A phenylalanine on a target helix lay at the centre of this site, with an isoleucine and a proline beside it, a lysine and an arginine along one edge, and largely polar loops beyond. The target was a phosphoesterase from Methanosarcinales, and the binder a 63-residue helical minibinder.

Target sequence: MIGILSDSHDNITALETAVDFFNDEKVELVLHAGDVVSPFMAKTLSKLDCPFKISFGNNDGDRITLQKRTSEVGGTAEDFIDIVYRKKRIGMVHGTNQAIVGALIRSDIFDIVISGHTHTPLVNRTKTLHINPGEVSGVLTGKKTVALLDQDELRAEIITL

Starting binder: QPPPNFDFTQEDFEDFKRELRYKSTSPEGSKMQARIQMFNVSPYFTKEQLKEAEALYKELQAQ

Here is the predicted structure of the unmutated complex.
């Protein structure tokens, strides 16, 4: 089980709620599709009971400090996350350039593609399972959402917090 | 309502200010994103930090 979130935009309280939810669900990995924003948000992410990875978003300005703070607490932060987890290949990018998201989906390389940026939750399946978890922040849409991914079943669920 | 416990340090406030300045240079809805950042973080500011952050925010909005 993988926890997926995005677009937390310095909403400390909402990110704490997401972290508590993922720990209660006993997720084995957390993937954050970006727009974290300030490096001190690594303090909240450090409360996760599992490893986590971040793909940088367009509003993540101080990427050097965010990457440093993230690495100090056992996470990673990169422009593009490309991993194999339980024999599934996962690509994650924030999706500021939506053409890149489309190219990843059409590439036949990934079982799962994760994106953020639009703040709009989406689960869409072609040959590739595409997940956008929506926004943790809740400011733009009025809804605070995350996703749970069962990578073995290739199944995702959007959760309103 | 007060936010939960979060150890918000002066170093964290300096990080916040750098991110706010970054948004003033971004073409992708910078003013709205800066406003969101101010709203989400300001409950953790000291009174002195709040004065400083509000002054910075106003300066950046006038550009």

The binder surrounded that phenylalanine, target Phe40, with its N-terminal loop and first two helices. However reasonable they look, all the structures and binding effects here were predicted, and none was measured.

The first variant, Tyr44Phe in the binder's second helix, left computed binding about the same. Either ring rested against target Ile12, suggesting that the hydroxyl added little. The starting design remained the running best.

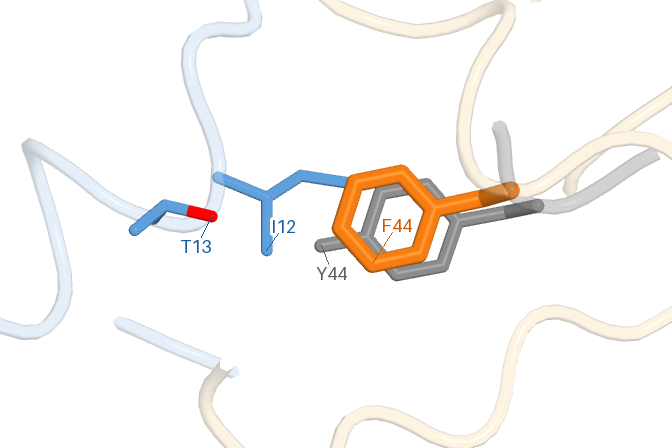
Tyr44Phe beside target Ile12 and Thr13, with the old side chain gray, the new one orange and target residues blue. In every panel, a dashed line is a polar contact in that particular model; the text follows the consensus of the predictions, so the two can differ.

With Asp12Tyr and Lys23Tyr, computed binding went down sharply. In the first helix, binder Asp12 had touched target Phe40 and paired with Lys43 and Arg69, while binder Lys23, in the following loop, had hydrogen-bonded to the backbone of target Asn59. Tyrosine could not replace those salt bridges, and the variant had no reliable placement.

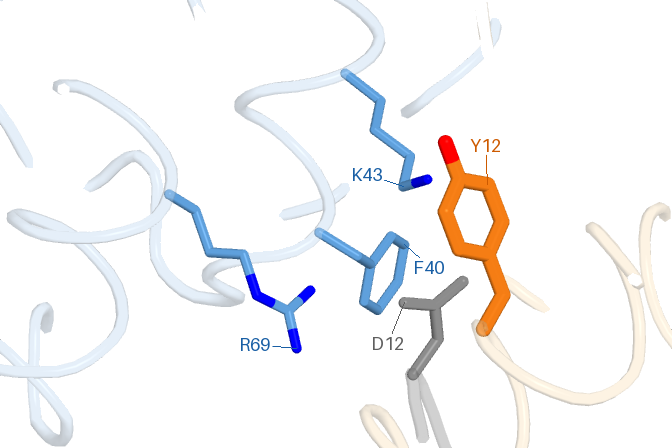
Asp12Tyr with target Phe40, Lys43 and Arg69.

Glu11Phe, in the first helix, was expected to hurt badly. The glutamate had formed a salt bridge with target Arg69, and with phenylalanine the binder's position became uncertain. Either the lost charge or the added bulk could have been responsible.

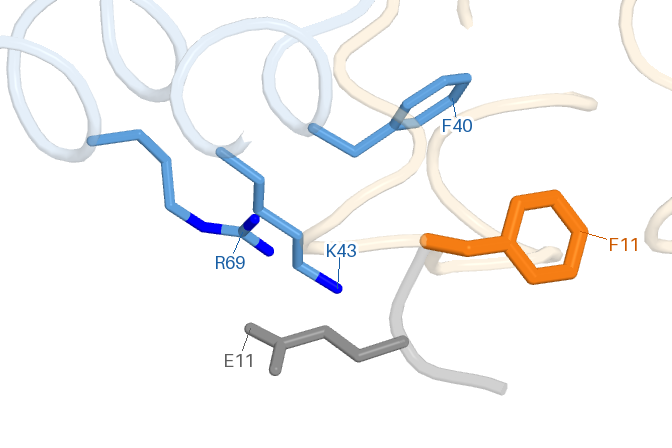
Glu11Phe laid onto the earlier design's pose, near target Phe40, Lys43 and Arg69.

Pro3Ser, in the N-terminal loop, was expected to help and entered the running best. Proline had made no lasting contact, whereas serine hydrogen-bonded to target Glu16. Offering that carboxylate a donor, which proline lacks, probably explained the gain.

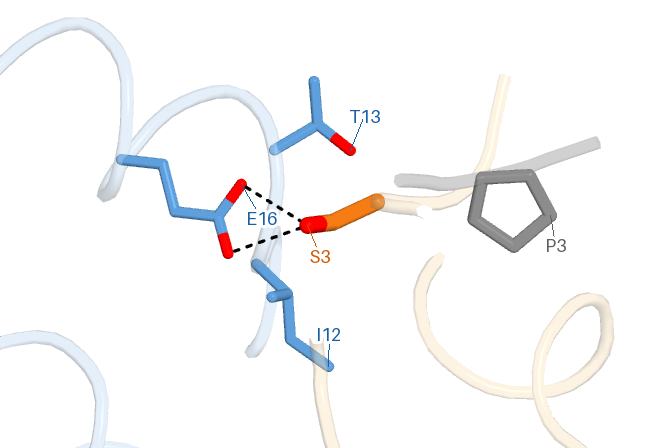
Pro3Ser with target Ile12, Thr13 and Glu16.

Together, Asp12Tyr, Glu19Leu and Lys23Gln sent computed binding far down. The tyrosine found contacts around target Asp10 and Phe40 but gave up the Lys43 salt bridge. Leucine could not reproduce the glutamate's hydrogen bonds to the backbone of target Gly61 and Asp62, and the glutamine only grazed the surface. The binder shifted, losing its N-terminal hydrogen bonds to target Glu16 and Lys43.

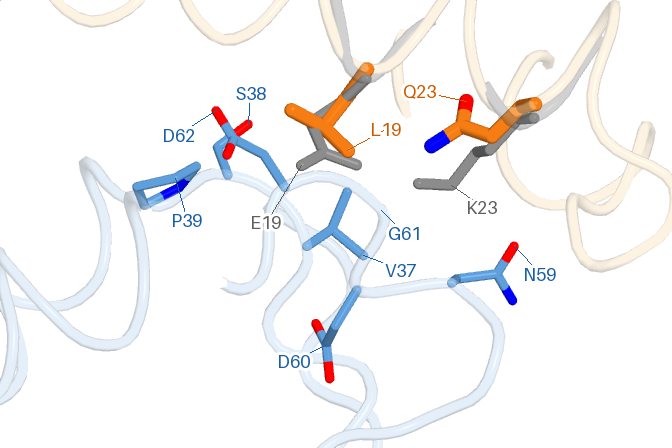
Glu19Leu and Lys23Gln with target Val37, Asn59, Gly61 and Asp62.

The combination of Phe6Leu, Glu11Gln and Arg18Tyr was expected to hurt greatly. Binder Phe6 had spanned target Ile12, Phe40 and Lys43, but leucine reached only Ile12. The other two mutations removed salt bridges to target Arg69 and Asp62, so lost packing and lost charge pairing may both have mattered.

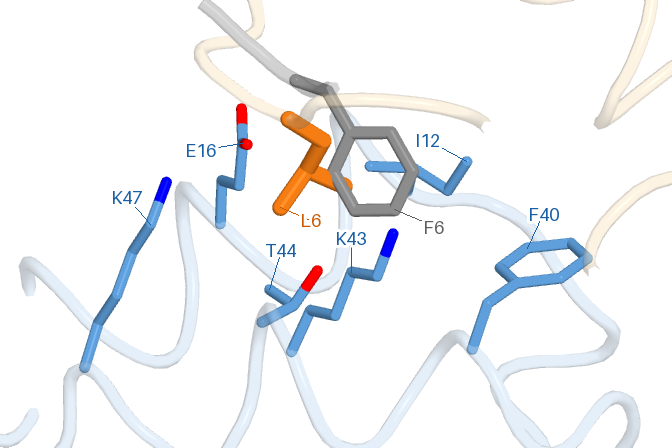
Phe6Leu with target Ile12, Phe40 and Lys43.

Asp7Glu, Asp12Glu and Tyr22Arg came next, and computed binding dropped steeply. Binder Asp7 had hydrogen-bonded to target Lys43 through its backbone, binder Asp12 had paired with the same lysine, and binder Tyr22 had lain against target Asn59 and Gly61. No dependable pose emerged to show whether the longer acids or the arginine were at fault.

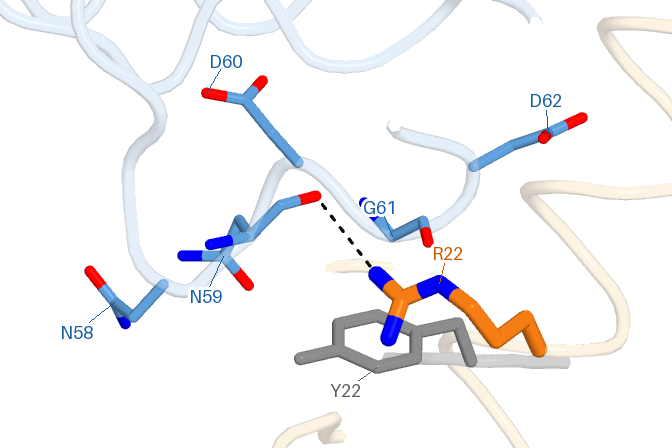
Tyr22Arg beside the target loop from Asn58 to Asp62.

For Glu19Ser with Asn40Arg, computed binding went down a long way. Serine lost the backbone hydrogen bonds to target Gly61 and Asp62. In the second helix, binder Asn40 had bonded to the backbone of target His9 and nestled against Asp10 and Asn11, whereas arginine held no stable contact. The two effects could not be separated.

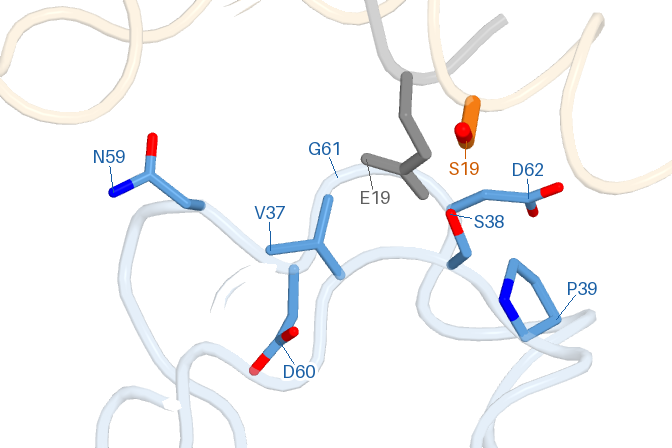
Glu19Ser with target Val37, Ser38, Gly61 and Asp62.

Asp7Lys with Gln61Met raised computed binding, and both were carried forward. Binder position 7 kept its backbone hydrogen bond to target Lys43, and position 61, in the third helix, stayed off the interface. Elsewhere, binder Asp15 gained a hydrogen bond to the backbone of target Phe40, but the mutated residues' own contacts did not explain the result.

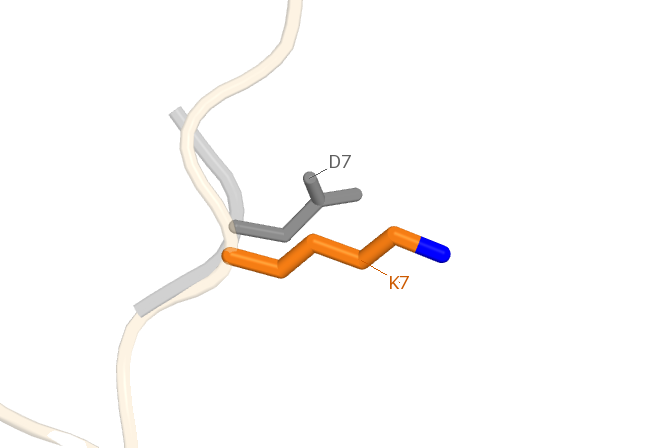
Asp7Lys, with no target residue close enough to be drawn.

Pairing Glu19Lys with Tyr22Asp was expected to hurt severely. Lysine bonded to the backbone of target Asn59 instead of Gly61 and Asp62, and the aspartate kept only the tyrosine's contact with target Gly61. Replacing a ring with an acid near target Asp62 may have added repulsion.

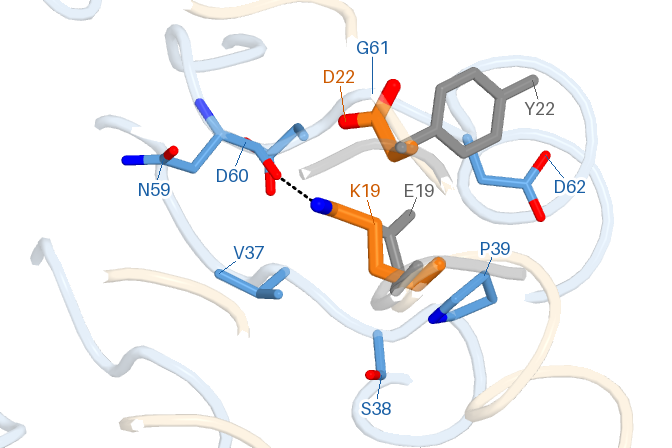
Glu19Lys and Tyr22Asp with target Val37, Asn59, Gly61 and Asp62.

Phe6Gln and Asp12Tyr brought computed binding down heavily. Both original side chains had touched target Phe40 and Lys43, so the pair probably undermined one patch twice, although the complex was too uncertain to show new contacts.

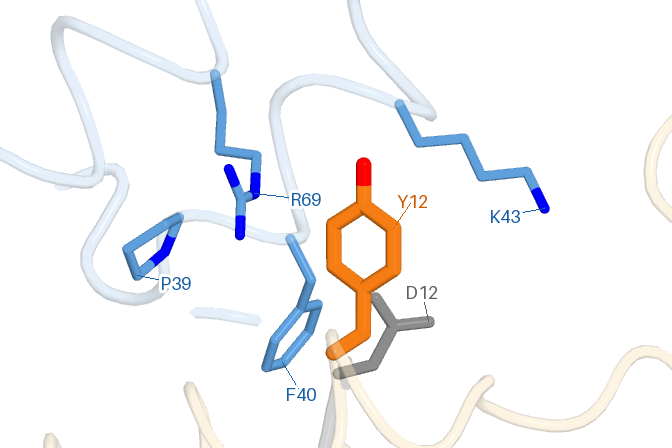
Asp12Tyr with target Pro39, Phe40, Lys43 and Arg69.

With Phe6Arg and Glu19Trp, computed binding fell far below the running best. No convincing pose was found. Arginine would have brought positive charge to where the phenyl ring had met target Lys43, and tryptophan might have crowded target Val37 and Gly61.

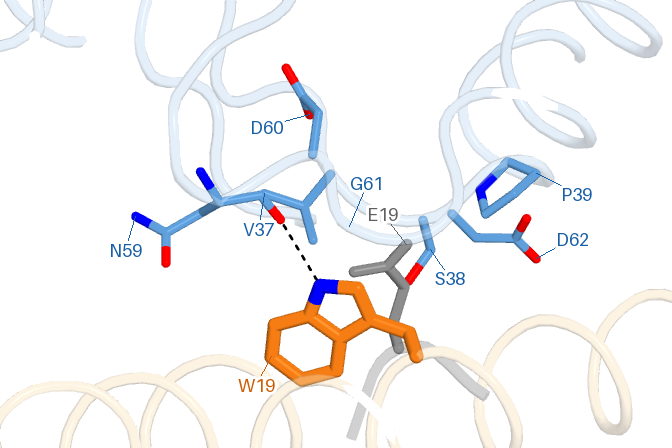
Glu19Trp with target Val37, Ser38, Gly61 and Asp62.

Asn40His with Tyr44Phe was expected to hurt. Histidine reached target Ser137 and Val139 but surrendered the hydrogen bond to the His9 backbone, while the phenylalanine stayed on target Ile12. Since Tyr44Phe alone had been neutral earlier, the histidine was the likelier cause.

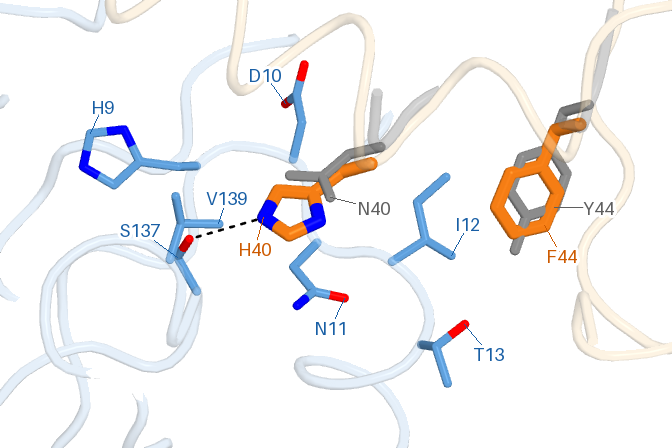
Asn40His and Tyr44Phe with target His9, Ile12, Ser137 and Val139.

After Phe6Met and Glu11Thr, computed binding went down. Methionine still covered target Ile12 and Phe40 but missed Lys43, and threonine merely brushed target Arg69 where glutamate had formed a salt bridge. The retained packing may have limited the damage.

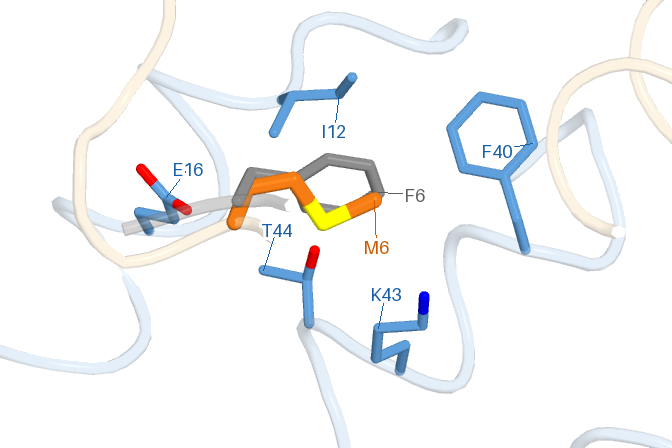
Phe6Met with target Ile12, Phe40 and Lys43.

Asp15Glu, in the first helix, made little difference to computed binding and was not kept. The longer acid preserved the contact with target Pro39, the hydrogen bond to the Phe40 backbone and the salt bridge to Arg69, so there seemed to be room for an extra methylene.

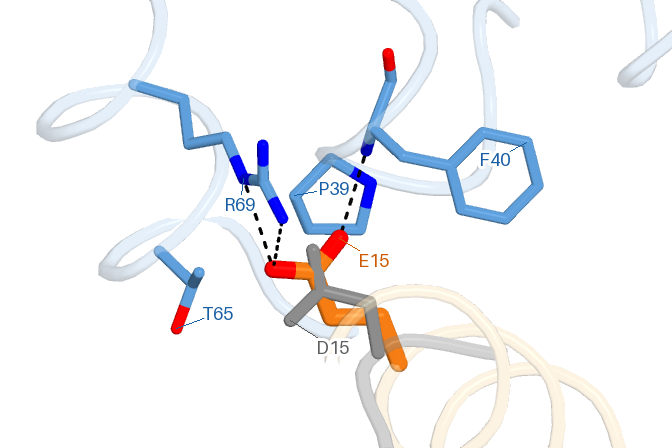
Asp15Glu with target Pro39, Phe40, Thr65 and Arg69.

Glu11Leu, Asp12Asn and Phe16Tyr, all in the first helix, were expected to hurt a great deal. Binder Phe16 had hardly met the target, but the two acids had paired with target Arg69 and Lys43. Neutralizing them seemed the more plausible cause, though the variant could not be placed with confidence.

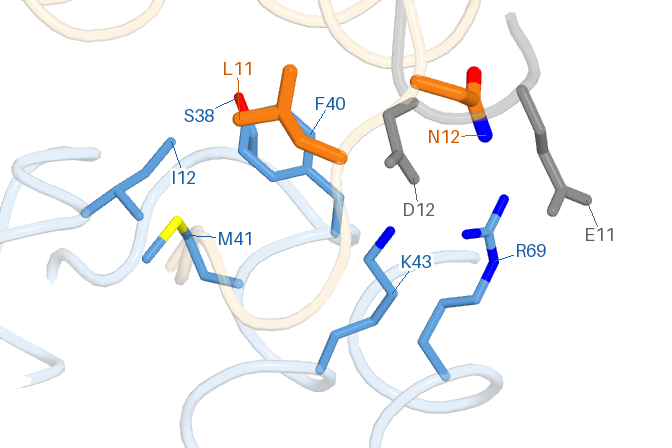
Asp12Asn and Glu11Leu laid onto the earlier design's pose, near target Phe40, Lys43 and Arg69.

With Asp15Leu, Glu19Ser and Ser26Thr, computed binding went up, and all three joined the running best. Leucine traded the aspartate's polar bonds for packing across target Pro39 and Phe40, a nonpolar surface that plausibly suited it. The new serine sat against target Ser38, and the threonine, in a loop, made no persistent contact. Binder Arg18 and Ser24 gained hydrogen bonds to target Thr65 and Asn59, respectively. No single mutation could be credited, but binder Glu19 was evidently replaceable here, which cast suspicion on Asn40Arg in the earlier pairing with Glu19Ser.

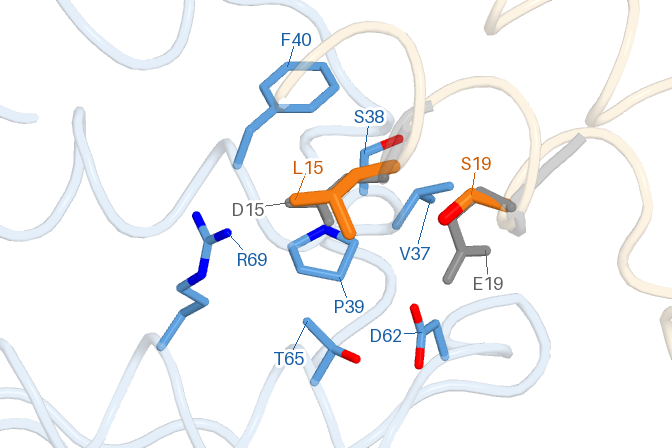
Glu19Ser and Asp15Leu with target Ser38, Pro39, Phe40 and Arg69.

Tyr22Met with Gln37Tyr drove computed binding sharply down. In the second helix, binder Gln37 had hydrogen-bonded to target Asp10 and Ser38, whereas tyrosine only leaned on His9 and Val37. Methionine kept the contact with target Gly61 but exchanged Asn59 for Asp62. Losing the amide's hydrogen bonds may have been costly, though neither mutation was tried alone.

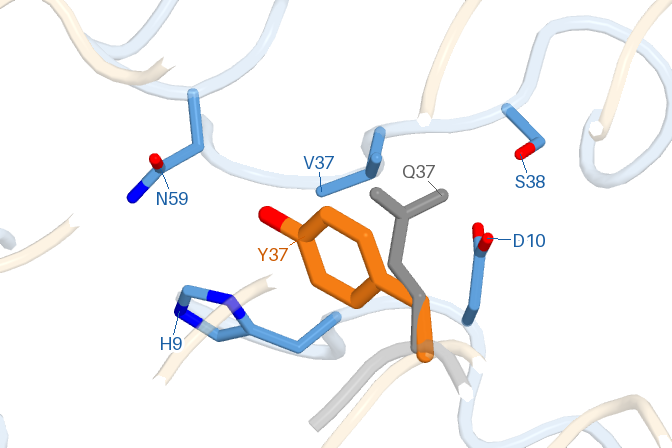
Gln37Tyr with target His9, Asp10, Val37 and Ser38.

The best design overall carried Pro3Ser, Asp7Lys, Asp15Leu, Glu19Ser, Ser26Thr and Gln61Met. Its interface was modelled with confidence, and its predicted binding was far better than that of the start.

Final binder: QPSPNFKFTQEDFELFKRSLRYKSTTPEGSKMQARIQMFNVSPYFTKEQLKEAEALYKELMAQ

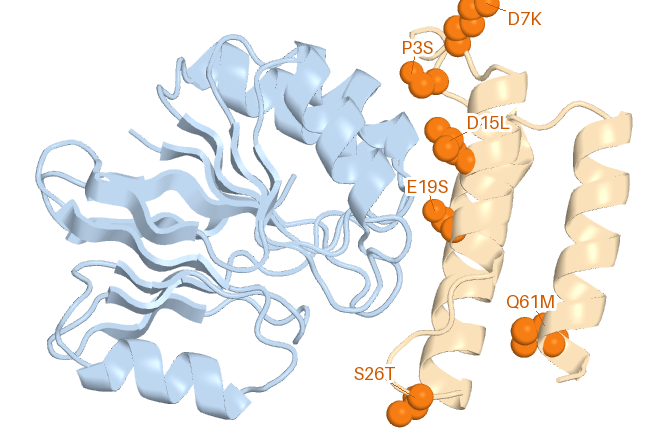
The whole final complex, with the target pale blue, the binder pale orange and side chains that differ from the start as orange spheres.

For this target, the predictions favored a nonpolar collar around Phe40 and its neighbours Ile12 and Pro39, supplied by binder Phe6, Phe8, Leu15 and Val41, with either tyrosine or phenylalanine at position 44. Around it they favored complementary charges: binder Glu11 and Asp12 toward target Arg69 and Lys43, and binder Arg18 toward target Asp62. They also favored compact hydrogen-bonding groups, with binder Ser3 facing target Glu16, Gln37 facing target Asp10 and Ser38, and Asn40 facing the backbone of target His9. Serine suited binder position 19 when accompanied by Leu15 and Thr26.

The changes to avoid were replacements of binder Phe6, Glu11, Asp12 or Tyr22, and bulkier side chains at positions 37 and 40. Every variant containing one had lower computed binding, although among these only Glu11Phe was tested on its own.